The target was an S24 family peptidase from Intrasporangiaceae, possibly just one domain of it: MIVPALVRVRGRSMLPTYREGDVLLVLRGLAPRPGRAHVVDLPPDAHGRPRPLAVKRVTGPDPDDPTRWWLDTDNPGEGVTSFDVGSVPRSAVRAVVLGLVRRPLG

The starting binder was a nanobody of 113 residues: QVQLVESGGGLVQPGRSLRLSCAASGYDIKFASAAWYRQAPGKQRELVASITSVGSTDYADSVKGRFTISRDNGKNTVYLQMNSLKPEDTAVYYCNVGPPNYWGQGTQVTVSS

Backbone model:
């Protein structure tokens, strides 16, 4: 039901909150929590290629379709947001981030 | 209904300051990103400043050190403090909040002797 996991951050989209290589504790099976970072499944890119799971901030439900959720990043101008892909279904919001477990030196 | 209302624009002399405000209604900006864009006649709309929900900011090179974006979530309002204004800052300034992508109607800033 509620399942903890560890995930590793890739990329720069969640700076300054999370850095490349950060290990985060996440919980699967919870409803989206607006204002928190989440592990999310993004739609395919413009060439139809699947995107890897990503860490994004859920800003809230889509006001035009409250079954869907809006995504943003913490680093201005970096990474895929709902400006790029629109809102995502609930099933795409895979886990809520609880916090940082380990940050690589350097 | 989501509405963004910009205010604070006007005609000012070079070197003076203006403070733009963008009041949001129908949408809580607490978890959203916000930005100011501007568009001068014959030019494309350009990003001036942005601020994320965690307070991270970014600025166009042409305004760094002169402009400051800020937010007051309690007032549901985004600000742009514009100091040391130059004639090249003349444009219509637009507030942008999201996701989703909401826009205000714009406020004119004119910097002229």
């Amino acid at each position: 039901m509620i399942v903890p996991a560890l995930v590793r951050v890739r990329g720069r989209s969640m700076l300054p909150t999370y850095r490349e290589g950060d290990v985060l504790l996440v919980l699967r099976g919870l409803a989206p929590r607006p204002g928190r970072a989440h592990v999310v499944d993004l739609p395919p890119d413009a060439h139809g290629r699947p995107r890897p799971l990503a860490v994004k901030r859920v800003t809230g439900p889509d006001p035009d379709d409250p079954t869907r959720w809006w995504l943003d990043t913490d680093n201005p101008g970096e990474g895929v947001t709902s400006f790029d892909v629109g809102s995502v279904p609930r099933s795409a919001v895979r886990a809520v981030v609880l916090g940082l477990v380990r940050r690589p030196l350097g | 209904q989501v509405q963004l209302v910009e205010s604070g624009g006007g005609l000012v002399q070079p070197g003076r300051s203006l403070r733009l405000s963008c009041a949001a209604s129908g949408y809580d900006i607490k978890f959203a990103s916000a930005a100011w864009y501007r568009q001068a006649p014959g030019k494309q709309r350009e990003l001036v400043a942005s601020i994320t929900s965690v307070g991270s900011t970014d600025y166009a090179d042409s305004v760094k050190g002169r402009f400051t974006i800020s937010r007051d979530n309690g007032k549901n309002t985004v600000y742009l403090q514009m100091n040391s204004l130059k004639p090249e800052d003349t444009a219509v300034y637009y507030c942008n909040v999201g996701p989703p992508n909401y826009w205000g109607q714009g406020t004119q800033v004119t910097v002229s002797s």

Let's begin with the site, numbering each chain sequentially rather than by an antibody scheme. In the binder's CDR1, F31 lay against target P34, G35 and T59, while S33 hydrogen-bonded to D72 on a target strand. CDR2 covered the target loop bearing D74 and P76, and CDR3 reached target W70 and the helical F83.

Every structure and outcome here was predicted by computer, and nobody measured binding. Substitutions always refer to the binder, and each mutant was built on and compared with the best design up to then, which I'll call the baseline.

In the S53R mutant, predicted recognition of the target was far poorer. The CDR2 serine had only grazed target R57, and with arginine the complex could not be modelled reliably. A long, positive side chain beside another arginine may have brought both crowding and repulsion.

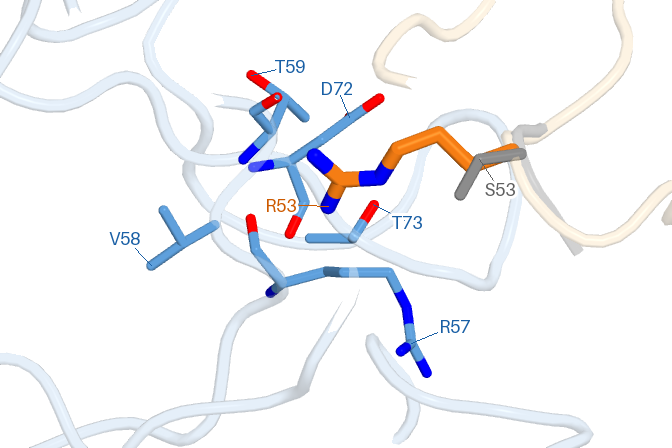
S53R laid onto the baseline's pose near target R57, T59 and D72, with the old side chain gray, the new one orange and target residues blue. In every panel, a dashed line is a polar contact in that particular model; the text counts only contacts that most of the models share.

G98R+N101D came out with a loss in predicted affinity. In CDR3, G98 had lightly brushed target D72 and F83, and N101 had rested against F83. The mutant had no dependable placement, so we can't tell which of the two new charged side chains was responsible.

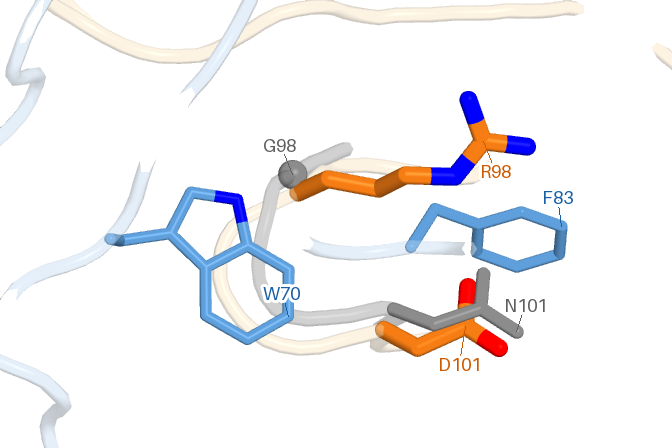
G98R+N101D with target W70 and F83.

The short version for S33Y+S53M: binding was predicted to be much worse. Binder S33 had made both backbone and side-chain hydrogen bonds to target D72, with S53 close to target R57. Again no convincing complex emerged. Both serines had become much bulkier, so perhaps space was short.

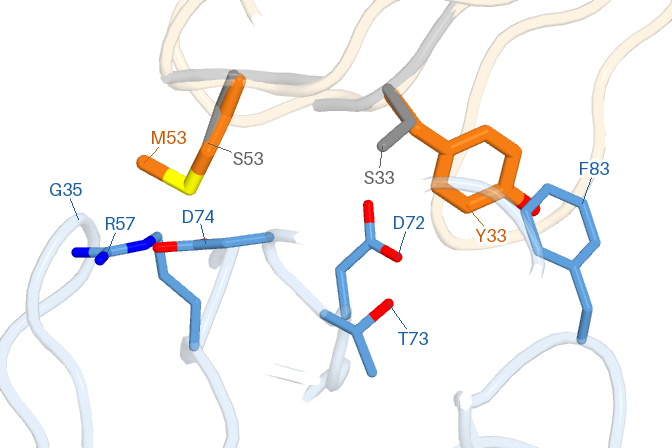
S33Y+S53M laid onto the baseline's pose, near target R57, D72 and D74.

Against the baseline, S56T+N101E lost on predicted affinity. In CDR2, threonine kept the serine's contact with target P76, reached P16 and hydrogen-bonded to the backbone of D74. The glutamate met target F83 as asparagine had. A charge beside that aromatic ring may have been costly, but the contacts alone didn't explain the loss.

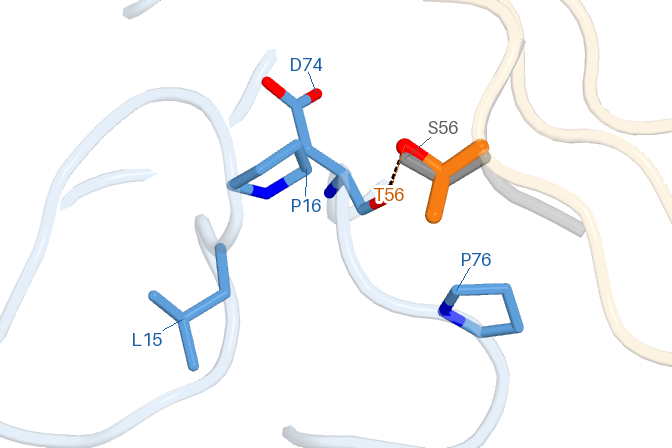
S56T near target P16, D74 and P76.

Computationally, the binder carrying D58A+P99V bound more favorably than the baseline, and it took over that role. Alanine kept the aspartate's contact with target P76 while shedding a charge. Proline 99 had touched target W70, D72, S82 and F83, whereas valine sat against P63 and W70. Binder V2 also reached target P63, Y102 hydrogen-bonded to target D64, and N101 left F83. CDR3 seemed to have settled differently, though either substitution could have supplied the gain.

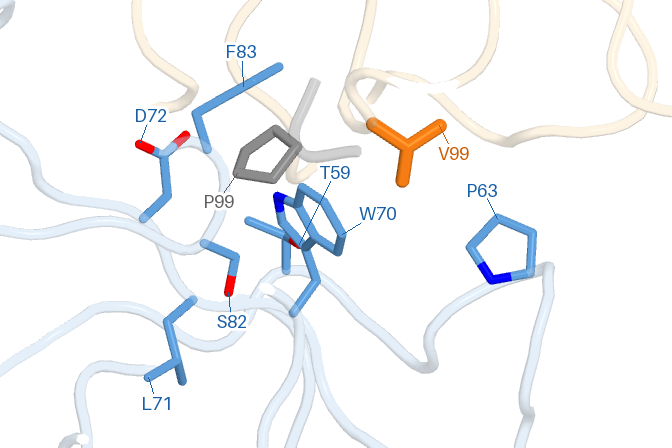
P99V among target P63, W70, D72 and F83.

In the V54I+V99L mutant, predicted recognition was far better, and both substitutions were carried forward. Isoleucine in CDR2 retained the valine's contact with target D74 and added P16. Leucine in CDR3 stayed against target P63 and W70. Each side chain had grown by one carbon, plausibly filling nonpolar space more snugly, but their contributions weren't separated.

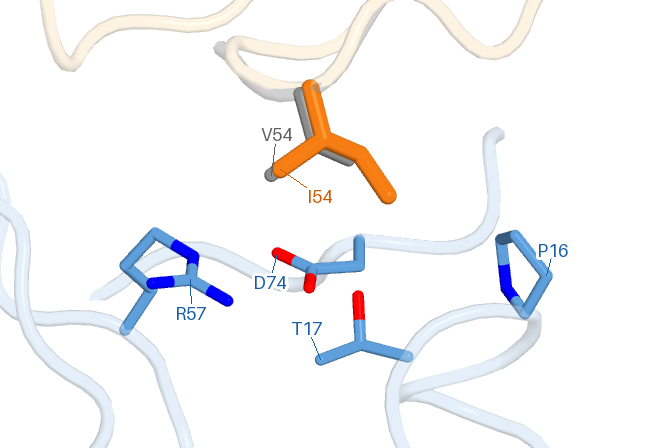
V54I beside target P16, T17 and D74.

S50W+P100Y showed a large loss in computed affinity. Serine 50 in CDR2 had hardly reached target P76, and tryptophan covered both P76 and G77. Proline 100 had lain against target W70 and F83, but tyrosine kept only W70. Binder Y27 gained a hydrogen bond to target T59. The new contacts evidently didn't make up for whatever these big rings disturbed.

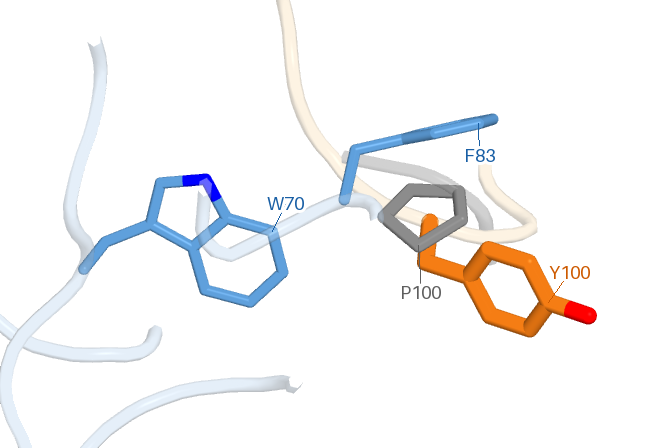
P100Y with target W70 and F83.

For T52A+S53R, the prediction was much worse binding, with no trustworthy model of the complex. Binder T52 had nestled against target D74 and P76 and hydrogen-bonded to the D74 backbone, and alanine has no hydroxyl to offer. But remember that S53R, near target R57, had been very damaging alone, so this told us little about the threonine.

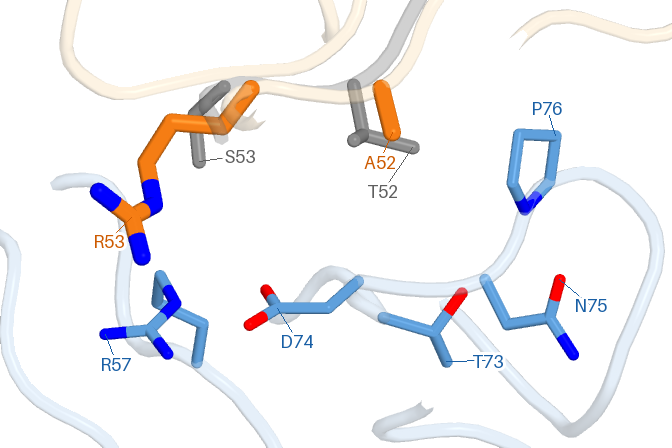
T52A+S53R near target R57, D74 and P76.

F31Y+L99P lost heavily to the baseline on predicted affinity. Tyrosine met the same target residues as phenylalanine: P34, G35 and T59. Proline gave up target P63 and lay against T59, W70, D72 and F83. Binder S56 and N101 picked up contacts, but the backbone hydrogen bonds from S33 to target D72 and from G98 to target W70 disappeared, as did the contact of P100 with target F83. I suspect the proline, which restricts the backbone, though the tyrosine wasn't tested alone.

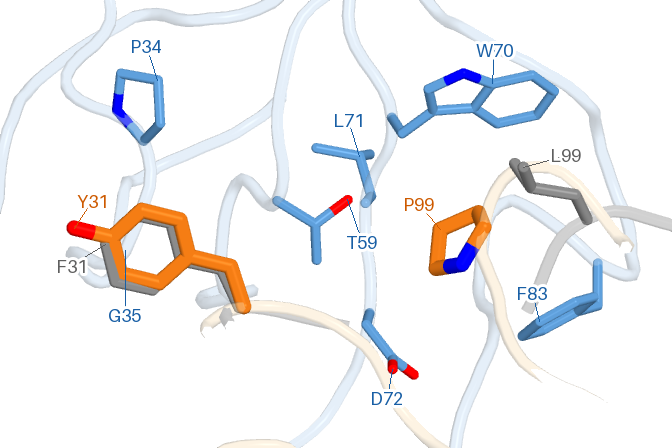
F31Y+L99P with target P34, G35, T59, W70 and D72.

In the calculations, the binder carrying N96W bound far less favorably than the baseline. This asparagine at the base of CDR3 had only skimmed target F83, and tryptophan made real contact with it. Pairing two aromatics sounds attractive, and the contacts gave no reason for the drop. Perhaps the asparagine helped support the loop.

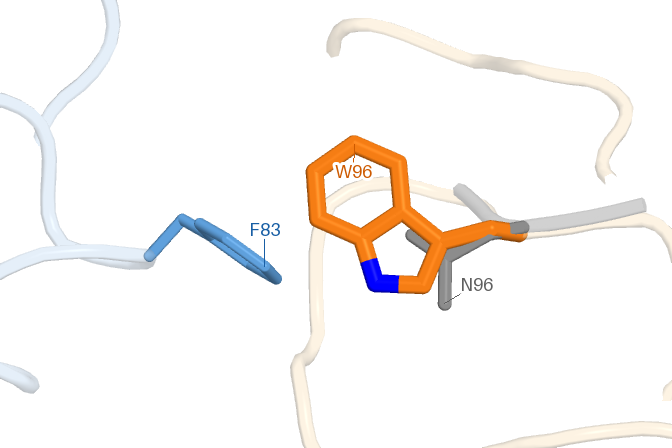
N96W beside target F83.

With A32Y+L99H, modelled recognition was far poorer. Alanine in CDR1 had sat at the fringe of target T59 and D72, while tyrosine pressed against T59 and W70 and hydrogen-bonded to the P61 backbone. Histidine kept the leucine's partners, target P63 and W70, and added hydrogen bonds to D62 and D64. Why didn't that help? One possibility is that burying polar groups cost more than the new bonds repaid.

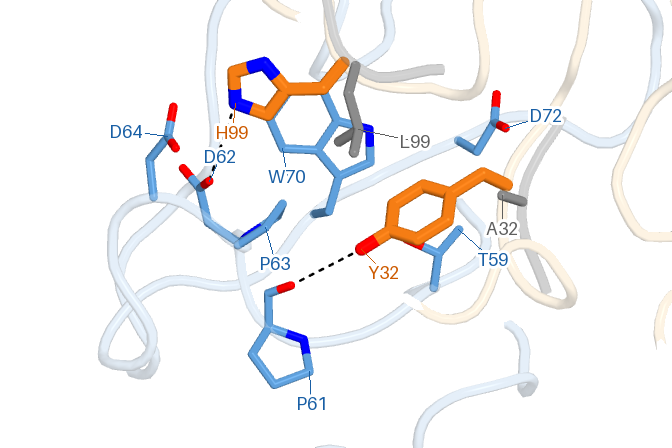
A32Y+L99H with target T59, P61, D62, P63, D64 and W70.

T57V+N96S gave a large drop in predicted affinity. Binder position 57 remained on the margin of target P76, and position 96 on the margin of target F83. The one contact lost was between binder Y102 and target D64, which seems little to explain so much. Both a larger and a smaller residue at 96 had now appeared in weaker designs, hinting at a structural role for asparagine.

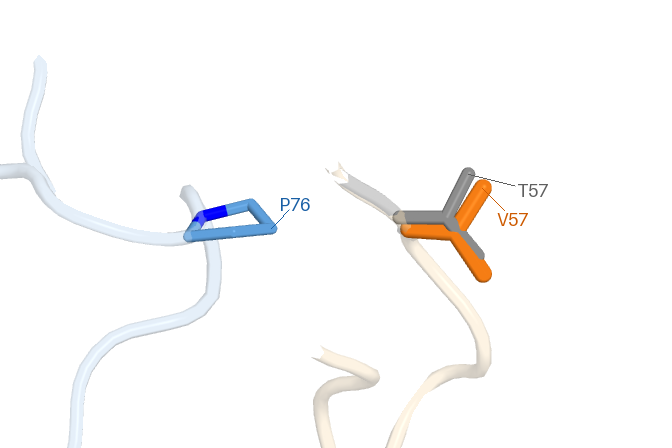
T57V near target P76.

The short version for G98D: much worse binding was expected. In the baseline, this glycine made a backbone hydrogen bond to target W70, and with aspartate no reliable binding arrangement was found. Taken with the earlier arginine, that suggested a need for glycine's small size or backbone freedom, rather than for a particular charge.

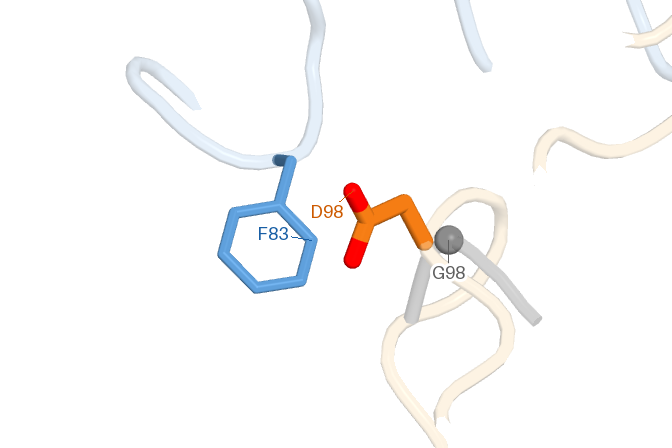
G98D laid onto the baseline's pose near target F83.

Against the baseline, P100Y by itself lost badly on predicted affinity. This time tyrosine kept both of the proline's partners, target W70 and F83, and added G86, while binder A32 gained contact with target T59. So the loss needed no help from S50W. The contacts didn't account for it, but proline's rigid ring may have held CDR3 in a useful shape.

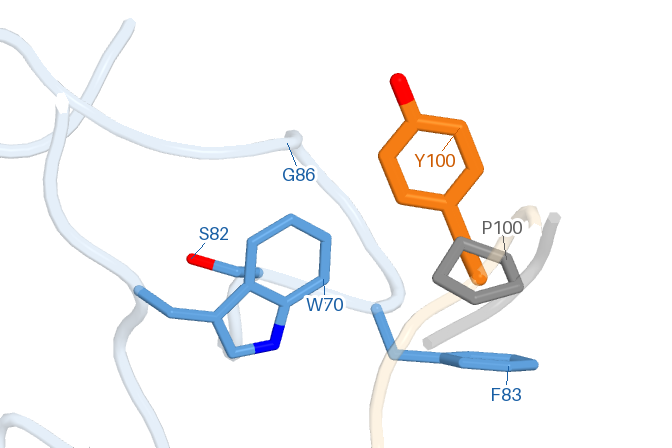
P100Y among target W70, S82, F83 and G86.

Computationally, the A34L mutant bound more favorably, and it became the baseline. Neither alanine nor leucine at this CDR1 position made a lasting contact with the target, so the interface offered no direct explanation. Leucine may have filled space within the nanobody and steadied the neighboring S33.

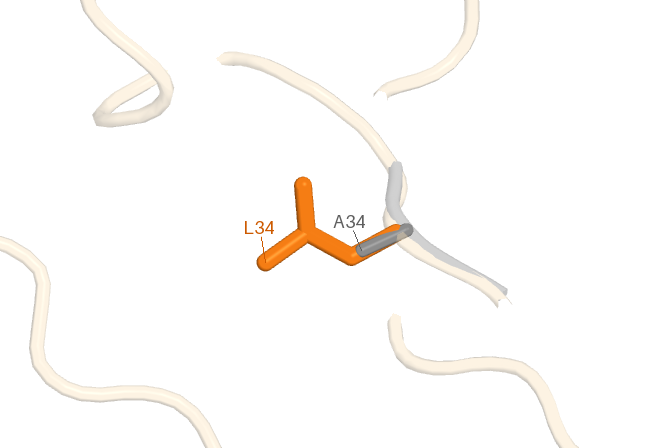
A34L, with no target residue close enough to be drawn.

In the Y27L+S33N mutant, predicted recognition was poorer. Leucine in CDR1 kept the tyrosine's contact with target P63 and added W70. Asparagine preserved the serine's hydrogen bonds to target D72, leaned against that residue and also bonded to the T73 backbone. Binder V2, N96 and V97 gained contacts too. However, binder T52 lost its bond to the target D74 backbone, and P100 left target W70. The additions may have come at the expense of the existing fit.

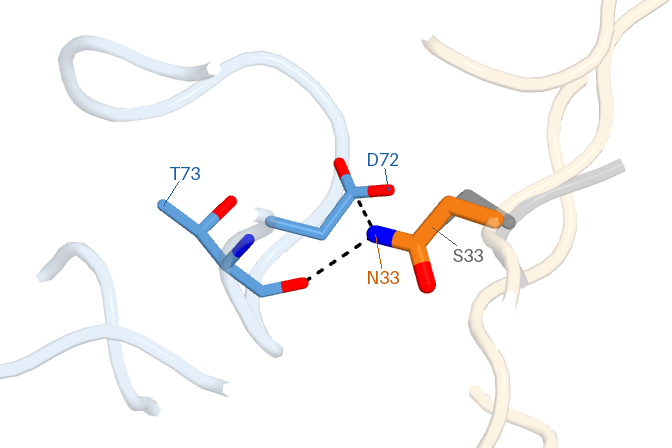
S33N with target D72 and T73.

K30S+L99P produced a large loss in computed affinity. Position 30 in CDR1 had no persistent target contact with either residue. Proline again abandoned target P63, now meeting W70, D72 and S82. Binder Y102 reached P63, but T52 and G98 lost their hydrogen bonds to target D74 and W70, and P100 left target F83. The same CDR3 contacts had now gone twice with proline at 99, strengthening the suspicion that it distorted the loop.

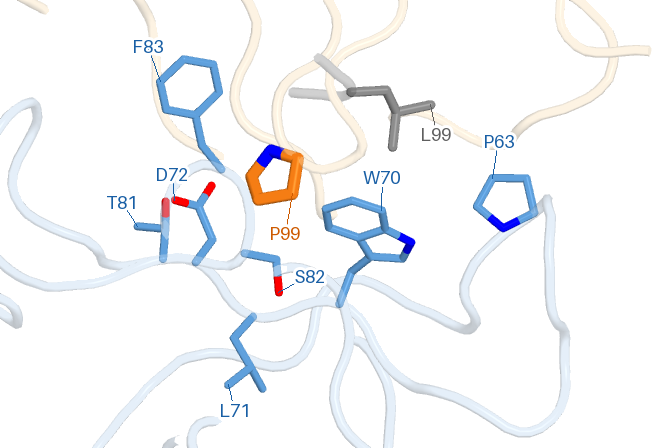
L99P among target P63, W70, D72 and S82.

For F31H+P100S, binding was predicted to be much worse. Histidine occupied the phenylalanine's patch on target P34, G35 and T59, though with a more polar ring. Serine lost the proline's contact with target W70 and only grazed F83. Binder V2 took up target P63 as L99 let it go, and the hydrogen bonds of binder T52 and G98 vanished. That fitted a shape-holding role for P100, although the histidine may have contributed.

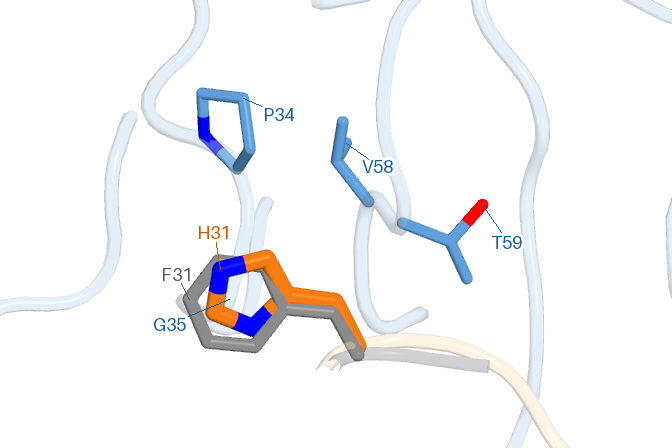
F31H against target P34, G35 and T59.

S33R+T57M fell far behind the baseline on predicted affinity. Where serine had hydrogen-bonded to target D72, arginine formed a salt bridge, and it also bonded to T73 and the P76 backbone. Methionine, like the threonine before it, scarcely met target P76. Binder V2 gained target P63, but T52 lost its bond to target D74, as it had with asparagine at 33. A larger residue here may have nudged CDR2 out of place.

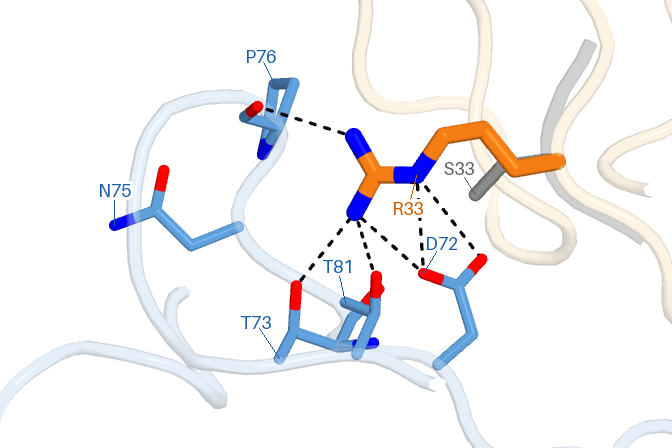
S33R with target D72, T73 and P76.

The best design overall, then, carried A34L+V54I+D58A+P99L. It was predicted to bind far better than the starting nanobody, with a confidently modelled interface: QVQLVESGGGLVQPGRSLRLSCAASGYDIKFASLAWYRQAPGKQRELVASITSIGSTAYADSVKGRFTISRDNGKNTVYLQMNSLKPEDTAVYYCNVGLPNYWGQGTQVTVSS

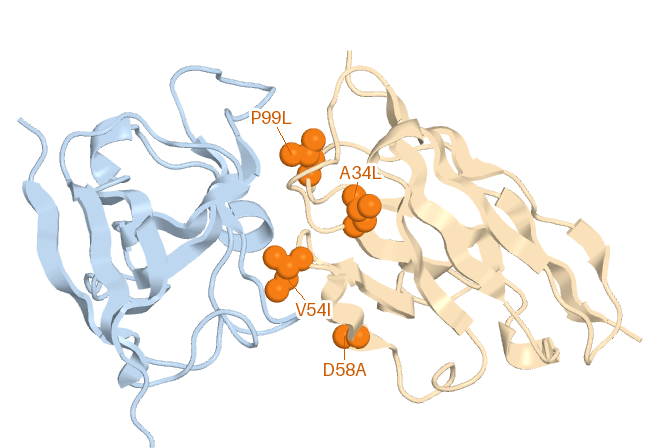
The whole final complex, target pale blue and binder pale orange, with side chains that differ from the start as orange spheres.

So what did this target want? In CDR3, the predictions favored glycine at 98, bonding through its backbone to target W70, leucine at 99 against target P63 and W70, and proline at 100 against target W70 and F83. Binder Y27 and Y102 flanked that patch, meeting target P63 and D64 respectively.

In CDR1, the favored design kept the nonpolar ring of F31 over target P34, G35 and T59 and a small serine at 33 bonded to target D72, with leucine at 34 away from the interface. In CDR2, it had T52 bonded to the target D74 backbone, isoleucine at 54 reaching target P16, and small, uncharged residues at 56 and 58 beside target P76. Many of these preferences came from paired substitutions and remained tentative.

The predictions argued against bulk at binder positions 33 and 53, charged side chains at 98, proline at 99, and replacing N96 or P100. Extra hydrogen bonds, salt bridges and aromatic contacts repeatedly appeared in designs predicted to be weaker. What the predictions favored was modest nonpolar growth that left the existing hydrogen bonds in place.